What can a binder do with an arginine that stands on a helix among oily neighbours, with a strand edge lying close by? That residue gives this site its character. The target is a single-stranded DNA-binding protein, from a family that coats and protects exposed DNA strands.

Target sequence: MSERIWNQRMLGMTFNAVDGRITIFRSTLEALGWPVYYRFLYNRQANQVAVQNCAAEDVGSHKTPKLNEGNSCEIKCKALVQMIYRDAHWNKSRTYRMEGKSIPGQKLVSFDLSTPFLVENGKALDESPTKPLCGENTSAAESSSALPIKRDSGAV

The starting binder is a small protein with helices and a short pair of strands. Its sequence: MEEEREKAYEIAKKEFEKLVPMTDKDMVLFELILVHFFDYYDKKGKNLTDKEKRKLIKKLFKKLKGAVVEGENGWNYINLDKLEDQ

Backbone model:
Amino acid sequence: MSERIWNQRMLGMTFNAVDGRITIFRSTLEALGWPVYYRFLYNRQANQVAVQNCAAEDVGSHKTPKLNEGNSCEIKCKALVQMIYRDAHWNKSRTYRMEGKSIPGQKLVSFDLSTPFLVENGKALDESPTKPLCGENTSAAESSSALPIKRDSGAV
Amino acid sequence: MEEEREKAYEIAKKEFEKLVPMTDKDMVLFELILVHFFDYYDKKGKNLTDKEKRKLIKKLFKKLKGAVVEGENGWNYINLDKLEDQ
């Protein structure tokens, strides 16, 4: 229910490391013009990702998946999700959602990995990019951040 | 165990640096390779020899080298088909 409300109001994308899943909201697809093919972009230095409407022959193109029952399209790519979580210093047991910015002239929606929302039980928690999990019993270096074992398949 | 993991990382990095000039695209590719490298390392046993670690990096590079394509203005395209779980 609340996921549907989010999809209708914000250009959204959600990452879940437990399932290696990226969820692209219906509103994001609508803003892209209902792409038949899309491609995924990553700007490591700017800490941003993007989704772009493209042609089948474009580099990196993929056929856009069908919408699921929650009115979102789901992409499974464990390696990409794990890399994003590591570069963004996210907790692998948590689900993160971002509001995108449409750039119509480039047929693109970009998402800033620096300002995610935490998602719990299908609803966004407010802002707080808290780092509460550091320093538990697995306080190995912060960079290796012993993320709590994946739990909560926080999928949507 | 942390020391062994750091050694494995350094071996992987040195081997990868022999294959590419380490542009921004290469750094993204390296991060993707590391995900696979340590996934294999963690699941199949942590007692790979240094030679086996280097061989694994070369294998992953050949498998994944088309997964990241340089675009403009700092953007890189991610070719999801190359990342296996697709």

The arginine is the target's Arg86. In the starting model, the binder's Glu31, on its second helix, forms a salt bridge with it, while Leu32 and Val35 pack on the target's Ala79 and Met83. The binder's second strand lies along the target's Tyr38 to Asn43: Asn76 and Ile78 pair backbone to backbone with Tyr42 and Phe40, and Trp75 covers much of that strand and its neighbour. Every verdict on binding here comes from a computed interface score, and the structures are computed too; nothing is measured.

Each candidate carries its swaps on the baseline, the best design so far, and replaces it only if predicted to bind better.

## Leu32 and Gly74

Does L32R, made together with G74Y, reduce the binder's affinity for the target? Yes, predicted affinity drops by a large margin, so the baseline stays. Leu32 sits on the second helix and packs on the target's Ala79 and Met83; Gly74, in the loop before the second strand, only grazes Tyr42 to Arg44. With both swaps the model settles on no trustworthy pose, so new contacts can't be read. A likely problem is arginine's charge in an oily spot, though the two swaps aren't separated.

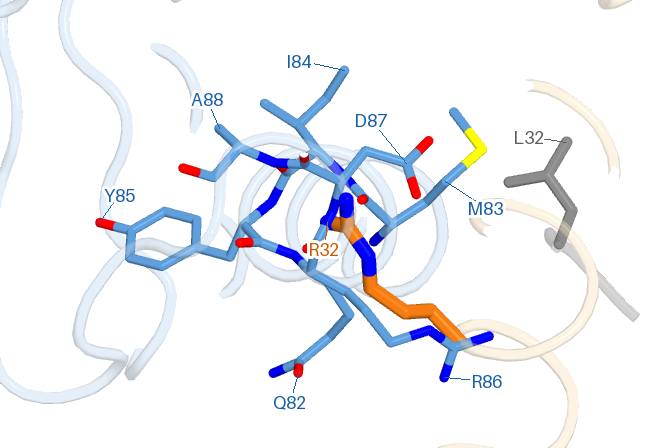
L32R laid onto the earlier design's pose, with the old side chain gray, the new one orange and target residues including Met83 and Arg86 blue. These views use one predicted model apiece and draw its polar contacts as dashes; the text goes by what most predictions agree on, which may be fewer bonds.

## Val35, Tyr77 and Leu80

Would the V35E, Y77T and L80R variant hurt the binder's grip on the target? No, binding is predicted to hold about steady, and the baseline is kept. On the helix, Val35 packs on Ala79, Gln82 and Met83; Glu35 leaves Ala79 but forms a salt bridge with Arg86. On the strand, Thr77 loses Tyr77's hydrogen bond to Arg39. In the loop after it, Arg80 gives up packing on Tyr38 but hydrogen-bonds to Tyr38 and His62. The new polar contacts may offset what is lost.

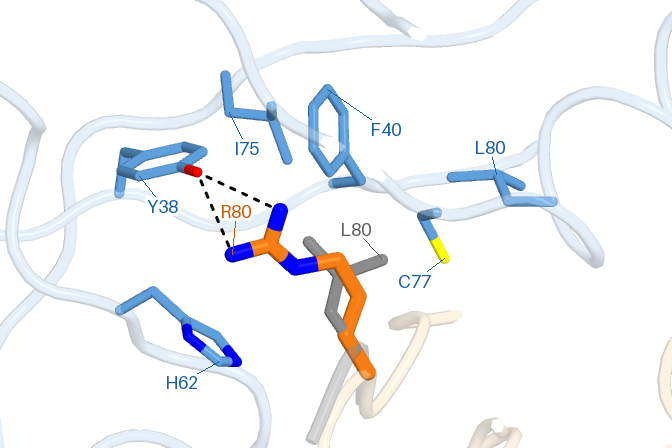
L80R beside the target's Tyr38, Phe40, His62 and Cys77.

## Arg5, Met27 and Glu31

Might the R5Y, M27K and E31G variant be expected to bind the target more poorly? No; it is predicted to bind better, and all three swaps join the baseline. Position 5, on the first helix, has no steady target contact before or after. On the second helix, Lys27 now packs on Arg44 despite the like charge, where Met27 only grazed it. Gly31 gives up Glu31's salt bridge with Arg86 and its packing on Met83, but also its like charge near Asp87. These contacts don't clearly explain the gain, and no single swap can claim it.

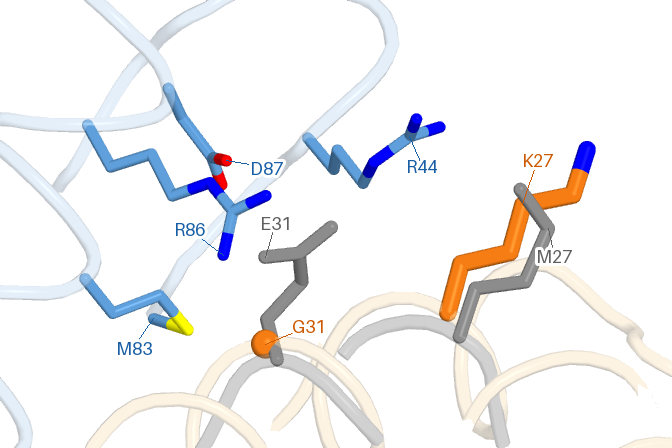
E31G and M27K near the target's Arg44, Met83, Arg86 and Asp87.

## Tyr77 and Ile78

Does Y77H with I78V reduce the binder's affinity for the target? No, predicted affinity seems about steady, and the baseline doesn't change. Both residues sit on the second strand. His77 keeps the hydrogen bond to Arg39 and the packing on Arg39 and Leu41. Val78 keeps its backbone pairing with Phe40 but no longer packs on the target's Tyr42 and Leu80. Valine is a slightly smaller version of isoleucine, so the mild result is plausible.

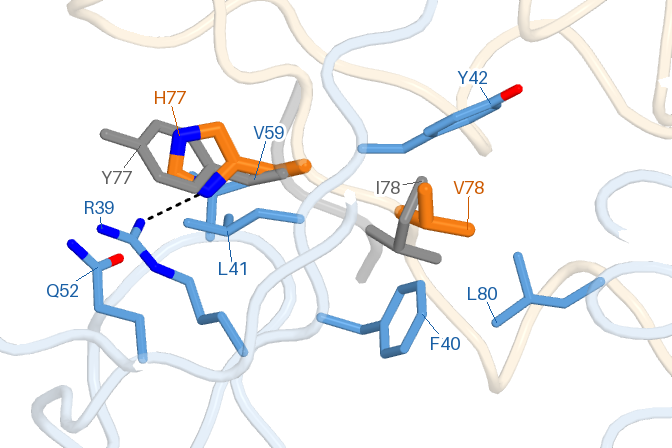
Y77H and I78V beside the target's Arg39, Phe40, Leu41 and Tyr42.

## Met1, Glu6 and Ile11

Would the M1S, E6K and I11V variant hurt the binder's grip on the target? No, the prediction is about level, and the baseline stands. Met1 lies at the chain's start, and Glu6 and Ile11 on the first helix. None has a steady target contact before or after its swap, even though E6K reverses a charge. The likely reason is simply that these positions lie away from the interface.

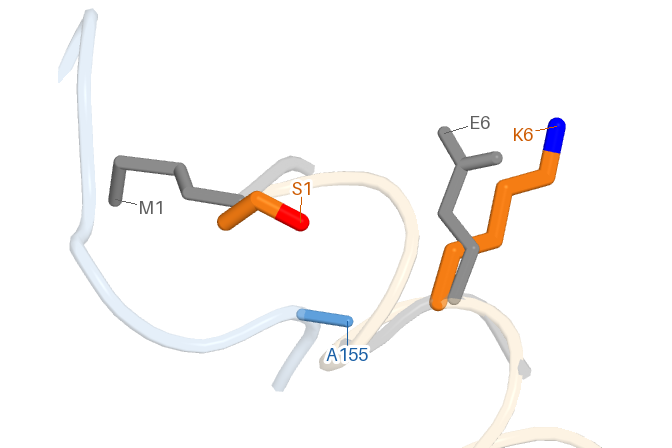
E6K and M1S, with the target's Ala155.

## Lys27, Leu32 and Trp75

Might the K27L, L32Y and W75Y variant be expected to bind the target more poorly? Yes, much poorer binding is predicted, and the baseline remains. Before the swaps, Lys27 packs on Arg44, Leu32 on Ala79 and Met83, and Trp75 on a broad patch from Leu41 to Asn43 and Gln48 to Ala50. Afterwards no reliable pose emerges, so the replacements' contacts are unknown. Tyrosine's smaller ring may cover less of Trp75's patch, but the swaps can't be told apart.

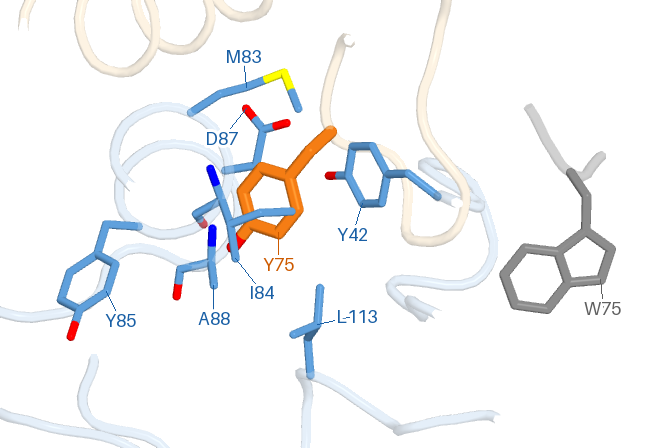
W75Y laid onto the earlier design's pose, with target residues including Tyr42 and Met83.

## Leu34, Val69 and Ile78

Does L34M, combined with V69N and I78P, reduce the binder's affinity for the target? Yes, predicted affinity falls heavily, and the baseline is unchanged. On the helix, Met34 loses most of Leu34's packing on Arg86. On the first strand, Asn69 still packs on Val59. On the second, Pro78 still touches Phe40 and the target's Leu80 but loses the backbone pairing with Phe40. Proline fits poorly into strand pairing, which probably contributes.

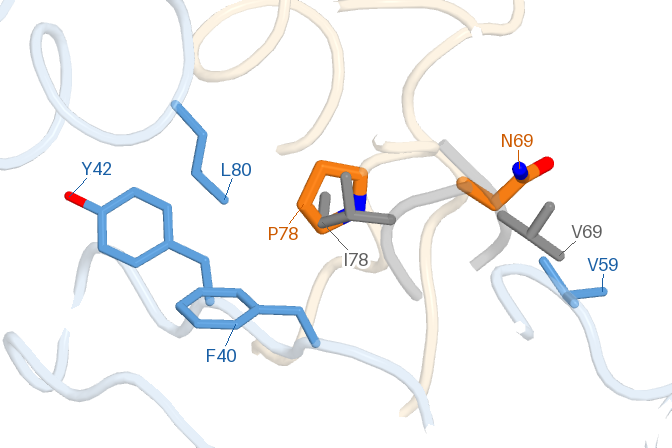
I78P and V69N near the target's Phe40, Tyr42, Val59 and Leu80.

## Lys27 and Asn79

Would the K27R and N79M variant hurt the binder's grip on the target? No, binding is expected to stay about the same, so the baseline carries on. Arg27, like Lys27, packs on the target's Arg44 despite the matching charge. In the loop after the second strand, Asn79 only grazes Gly60, whereas Met79 packs on Val59 and Gly60. Keeping the positive charge at 27 may be why so little changes; the extra loop packing brings no clear predicted benefit.

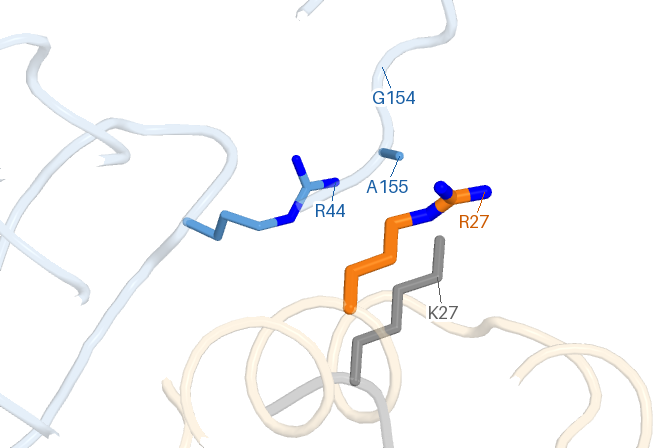
K27R near the target's Arg44, Gly154 and Ala155.

## Lys27, Leu34 and Leu83

Might the K27F, L34R and L83H variant be expected to bind the target more poorly? Yes, far poorer binding is predicted, and the baseline holds. Phe27 still packs on Arg44. Arg34 still packs on Arg86, as Leu34 did, but now sets a like charge beside it. In the loop near the chain's end, His83 trades Leu83's packing on Cys77 for packing on Ala79. Repulsion between Arg34 and the target's Arg86 is one plausible cost, though not an isolated one.

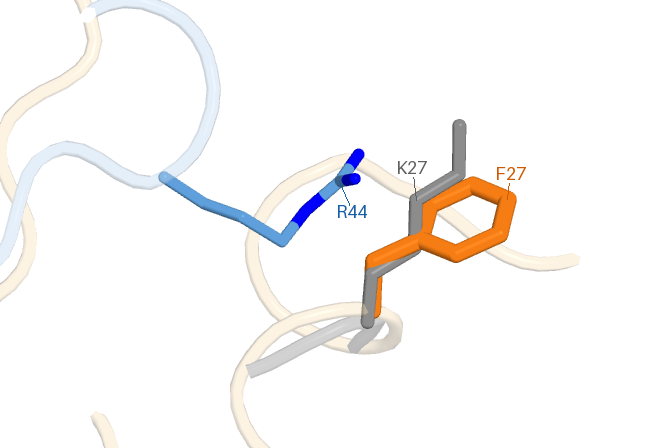
K27F beside the target's Arg44.

## Tyr9, Asn76 and Leu83

Does Y9L, with N76A and L83F, reduce the binder's affinity for the target? Yes, predicted affinity drops sharply, and the baseline survives. Position 9, on the first helix, has no steady contact either way. Ala76 keeps the strand's backbone pairing with Tyr42. Phe83 adds packing on Ala79, Leu80 and Met83 to that on Cys77, but the pose shifts, and Leu32 no longer packs on Ala79 or Met83. The larger ring may be displacing Leu32.

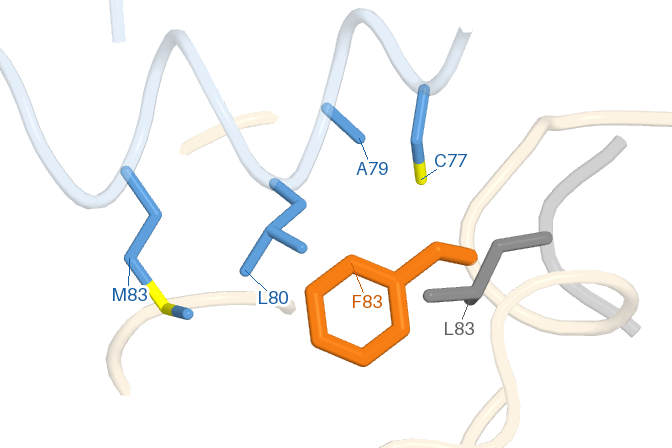
L83F near the target's Cys77, Ala79, Leu80 and Met83.

## Val69 and Leu83

Would the V69Q and L83F variant hurt the binder's grip on the target? Yes, it is predicted to weaken binding, and the baseline is retained. Gln69 packs on Val59, just as Val69 does. Phe83 keeps Cys77 and adds Ala79, yet Ile78 on the neighbouring strand stops packing on Phe40 and the target's Leu80. Phenylalanine's extra size may disturb its surroundings, though V69Q could share the blame.

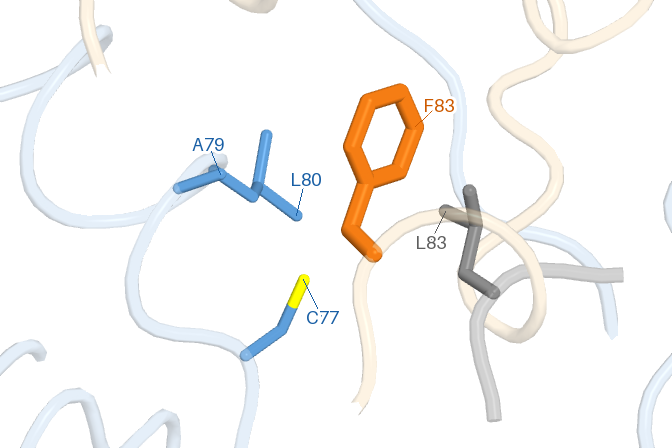
L83F near the target's Cys77, Ala79 and Leu80.

## Val28, Leu80 and Asp81

Might the V28F, L80F and D81A variant be expected to bind the target more poorly? Yes, much poorer binding is predicted, and the baseline stays put. Phe28 keeps Val28's packing on Tyr42, Arg44 and Met83 and adds the target's Leu80. Phe80 also packs more widely, reaching Phe40 and Ile75. Ala81, however, loses Asp81's hydrogen bond to His62, and the pose shifts, costing Asp24 its packing on Gln45. The two added rings may be too bulky for the original fit.

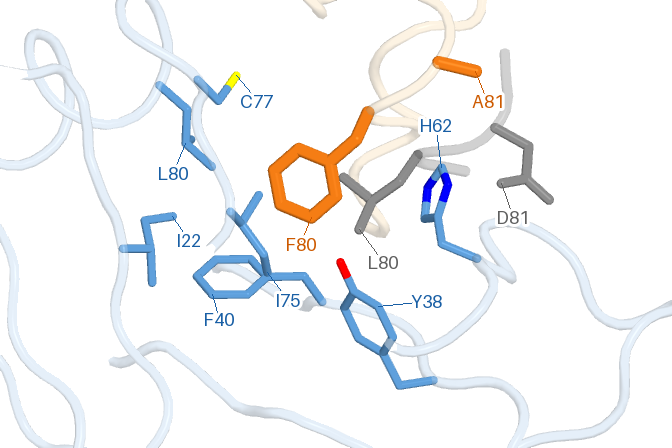
L80F and D81A near the target's Tyr38, Phe40, His62 and Cys77.

## Lys27, Leu32 and Glu84

Does K27R, joined by L32K and E84D, reduce the binder's affinity for the target? Yes, predicted affinity falls by a large margin, and the baseline is untouched. Arg27 stays near Arg44 but no longer packs on it. Lys32 keeps Met83 but loses Ala79. In the final loop, Asp84 grazes Lys76 where Glu84 grazed His62. A charge at 32, among oily neighbours, is a plausible cost.

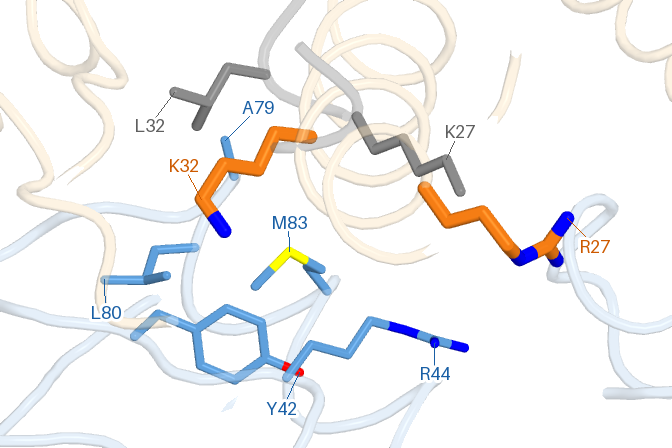
L32K and K27R near the target's Arg44, Ala79 and Met83.

## Gly31 and Asn76

Would the G31F and N76W variant hurt the binder's grip on the target? Yes, weaker binding is predicted, and the baseline is kept. Gly31 only grazes Met83; Phe31 packs on Gln82, Met83, Arg86 and Pro148. Trp76 keeps the backbone pairing with Tyr42 and adds packing on Arg44. Yet the pose shifts: Val28 leaves Tyr42, Val35 leaves Met83 and Asp24 leaves Gln45. The added bulk probably forces that move.

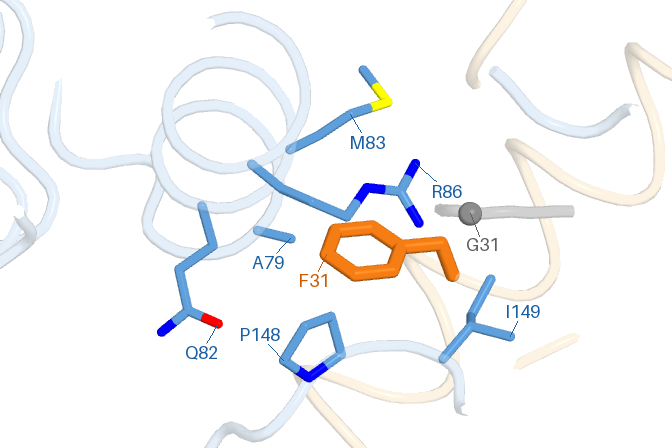
G31F near the target's Gln82, Met83, Arg86 and Pro148.

## Asp24, Trp75 and Ile78

Might the D24Y, W75H and I78M variant be expected to bind the target more poorly? Yes, a large loss is predicted, and the baseline remains. Asp24, on the second helix, hydrogen-bonds to Gln45; Trp75 covers its broad strand patch; Ile78 pairs with Phe40. The altered design yields no dependable pose, so what replaces these contacts is unknown. Histidine is smaller and more polar than tryptophan, a likely but unisolated handicap.

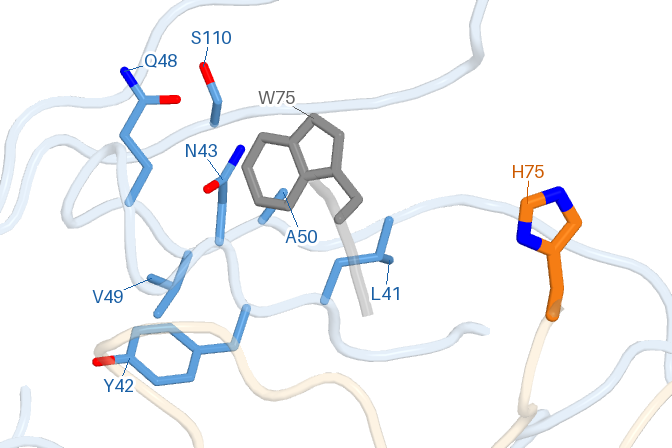
W75H laid onto the earlier design's pose, near the target's Leu41, Tyr42, Gln48 and Val49.

## Val35 and Tyr77

Does V35S with Y77I reduce the binder's affinity for the target? No, predicted affinity seems to increase, and both swaps join the baseline. Ser35 gives up Val35's packing on Met83, but its side chain hydrogen-bonds to Ala79's backbone and to Arg86. Ile77 loses Tyr77's hydrogen bond to Arg39, keeps packing on Arg39 and Leu41, and adds Val59. Serine's small polar group may suit the spot beside Arg86, but the pair shares the credit.

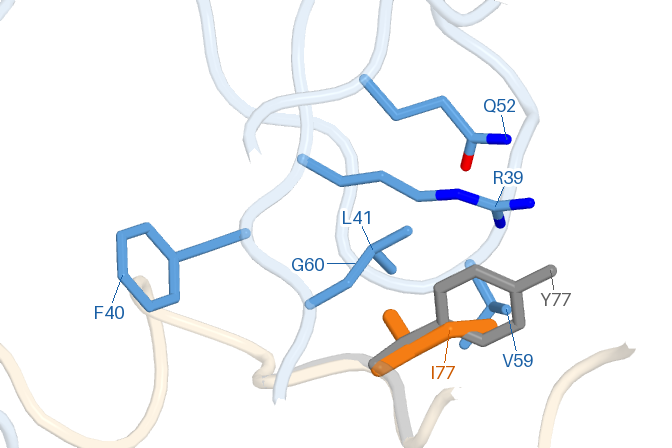
Y77I near the target's Arg39, Leu41, Val59 and Gly60.

## Val28, Gly74 and Glu84

Would the V28P, G74N and E84R variant hurt the binder's grip on the target? Yes, it is predicted to weaken binding greatly, and the baseline stands. Pro28 loses the packing on Tyr42 and Arg44 and only brushes Met83. Asn74 keeps its backbone hydrogen bond to Asn43. Arg84 swaps Glu84's hydrogen bond to His62 for one to Lys76's backbone. The pose shifts, and Asp24 loses Gln45. Proline tends to disrupt helices, so V28P is a reasonable suspect.

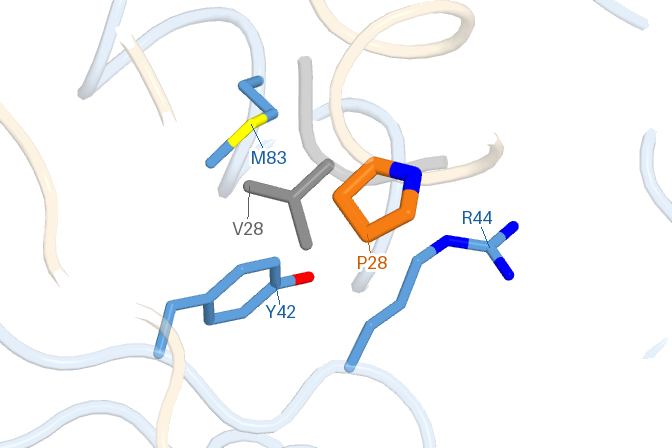
V28P near the target's Tyr42, Arg44 and Met83.

## Ser35, Asn76 and Ile78

Might the S35D, N76M and I78F variant be expected to bind the target more poorly? Yes, far poorer binding is predicted, and the baseline doesn't move. Asp35 forms a salt bridge with Arg86 but loses Ser35's hydrogen bond to Ala79's backbone and its packing on Ala79 and Gln82. Met76 and Phe78 keep their backbone pairings, and both pack on more of the target. The contacts don't settle the cause; they do show that extra packing needn't mean stronger predicted binding.

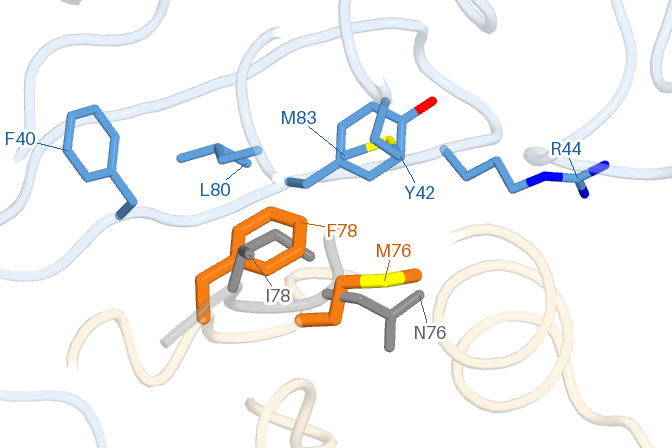
I78F and N76M, with the old binder laid onto the new pose, near the target's Phe40, Tyr42, Arg44 and Met83.

## What this target wants

The best design overall is the baseline that now stands: the starting binder plus R5Y, M27K, E31G, V35S and Y77I. It is predicted to bind better than the start.

Final sequence: MEEEYEKAYEIAKKEFEKLVPMTDKDKVLFGLILSHFFDYYDKKGKNLTDKEKRKLIKKLFKKLKGAVVEGENGWNIINLDKLEDQ

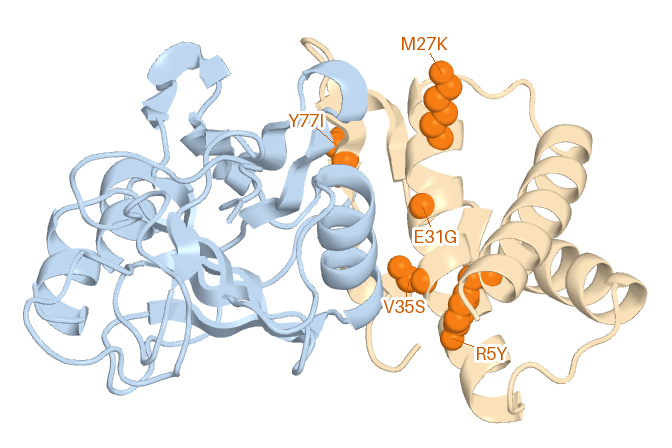
The whole final complex, with the target pale blue, the binder pale orange and the side chains that differ from the start as orange spheres.

So what do the predictions favor? On the strand, keep Trp75 for its broad packing and Ile78 for its backbone pairing and oily contact with Phe40. Valine at 78 looks tolerable; proline, methionine and phenylalanine appear only in losing sets. Position 77 is more forgiving: threonine and histidine hold level, and isoleucine belongs to a winning pair.

On the helix, keep leucine at 32, since arginine, lysine and tyrosine all come with large predicted losses. Keep valine at 28, a compact oily contact. A small polar serine at 35 can serve both Ala79 and Arg86, whereas an acid there has a mixed record. At 27, lysine or arginine works beside Arg44, though arginine also appears in one losing set. Glycine at 31 belongs to a winning set, and phenylalanine to a losing one.

In the loops, leucine at 83 is the safer choice, and Asp81's hydrogen bond to His62 is worth keeping. Avoid a positive charge at 34, facing Arg86, and be wary of added bulk that shifts the pose. Because most swaps came in groups, these are leanings, not isolated rules.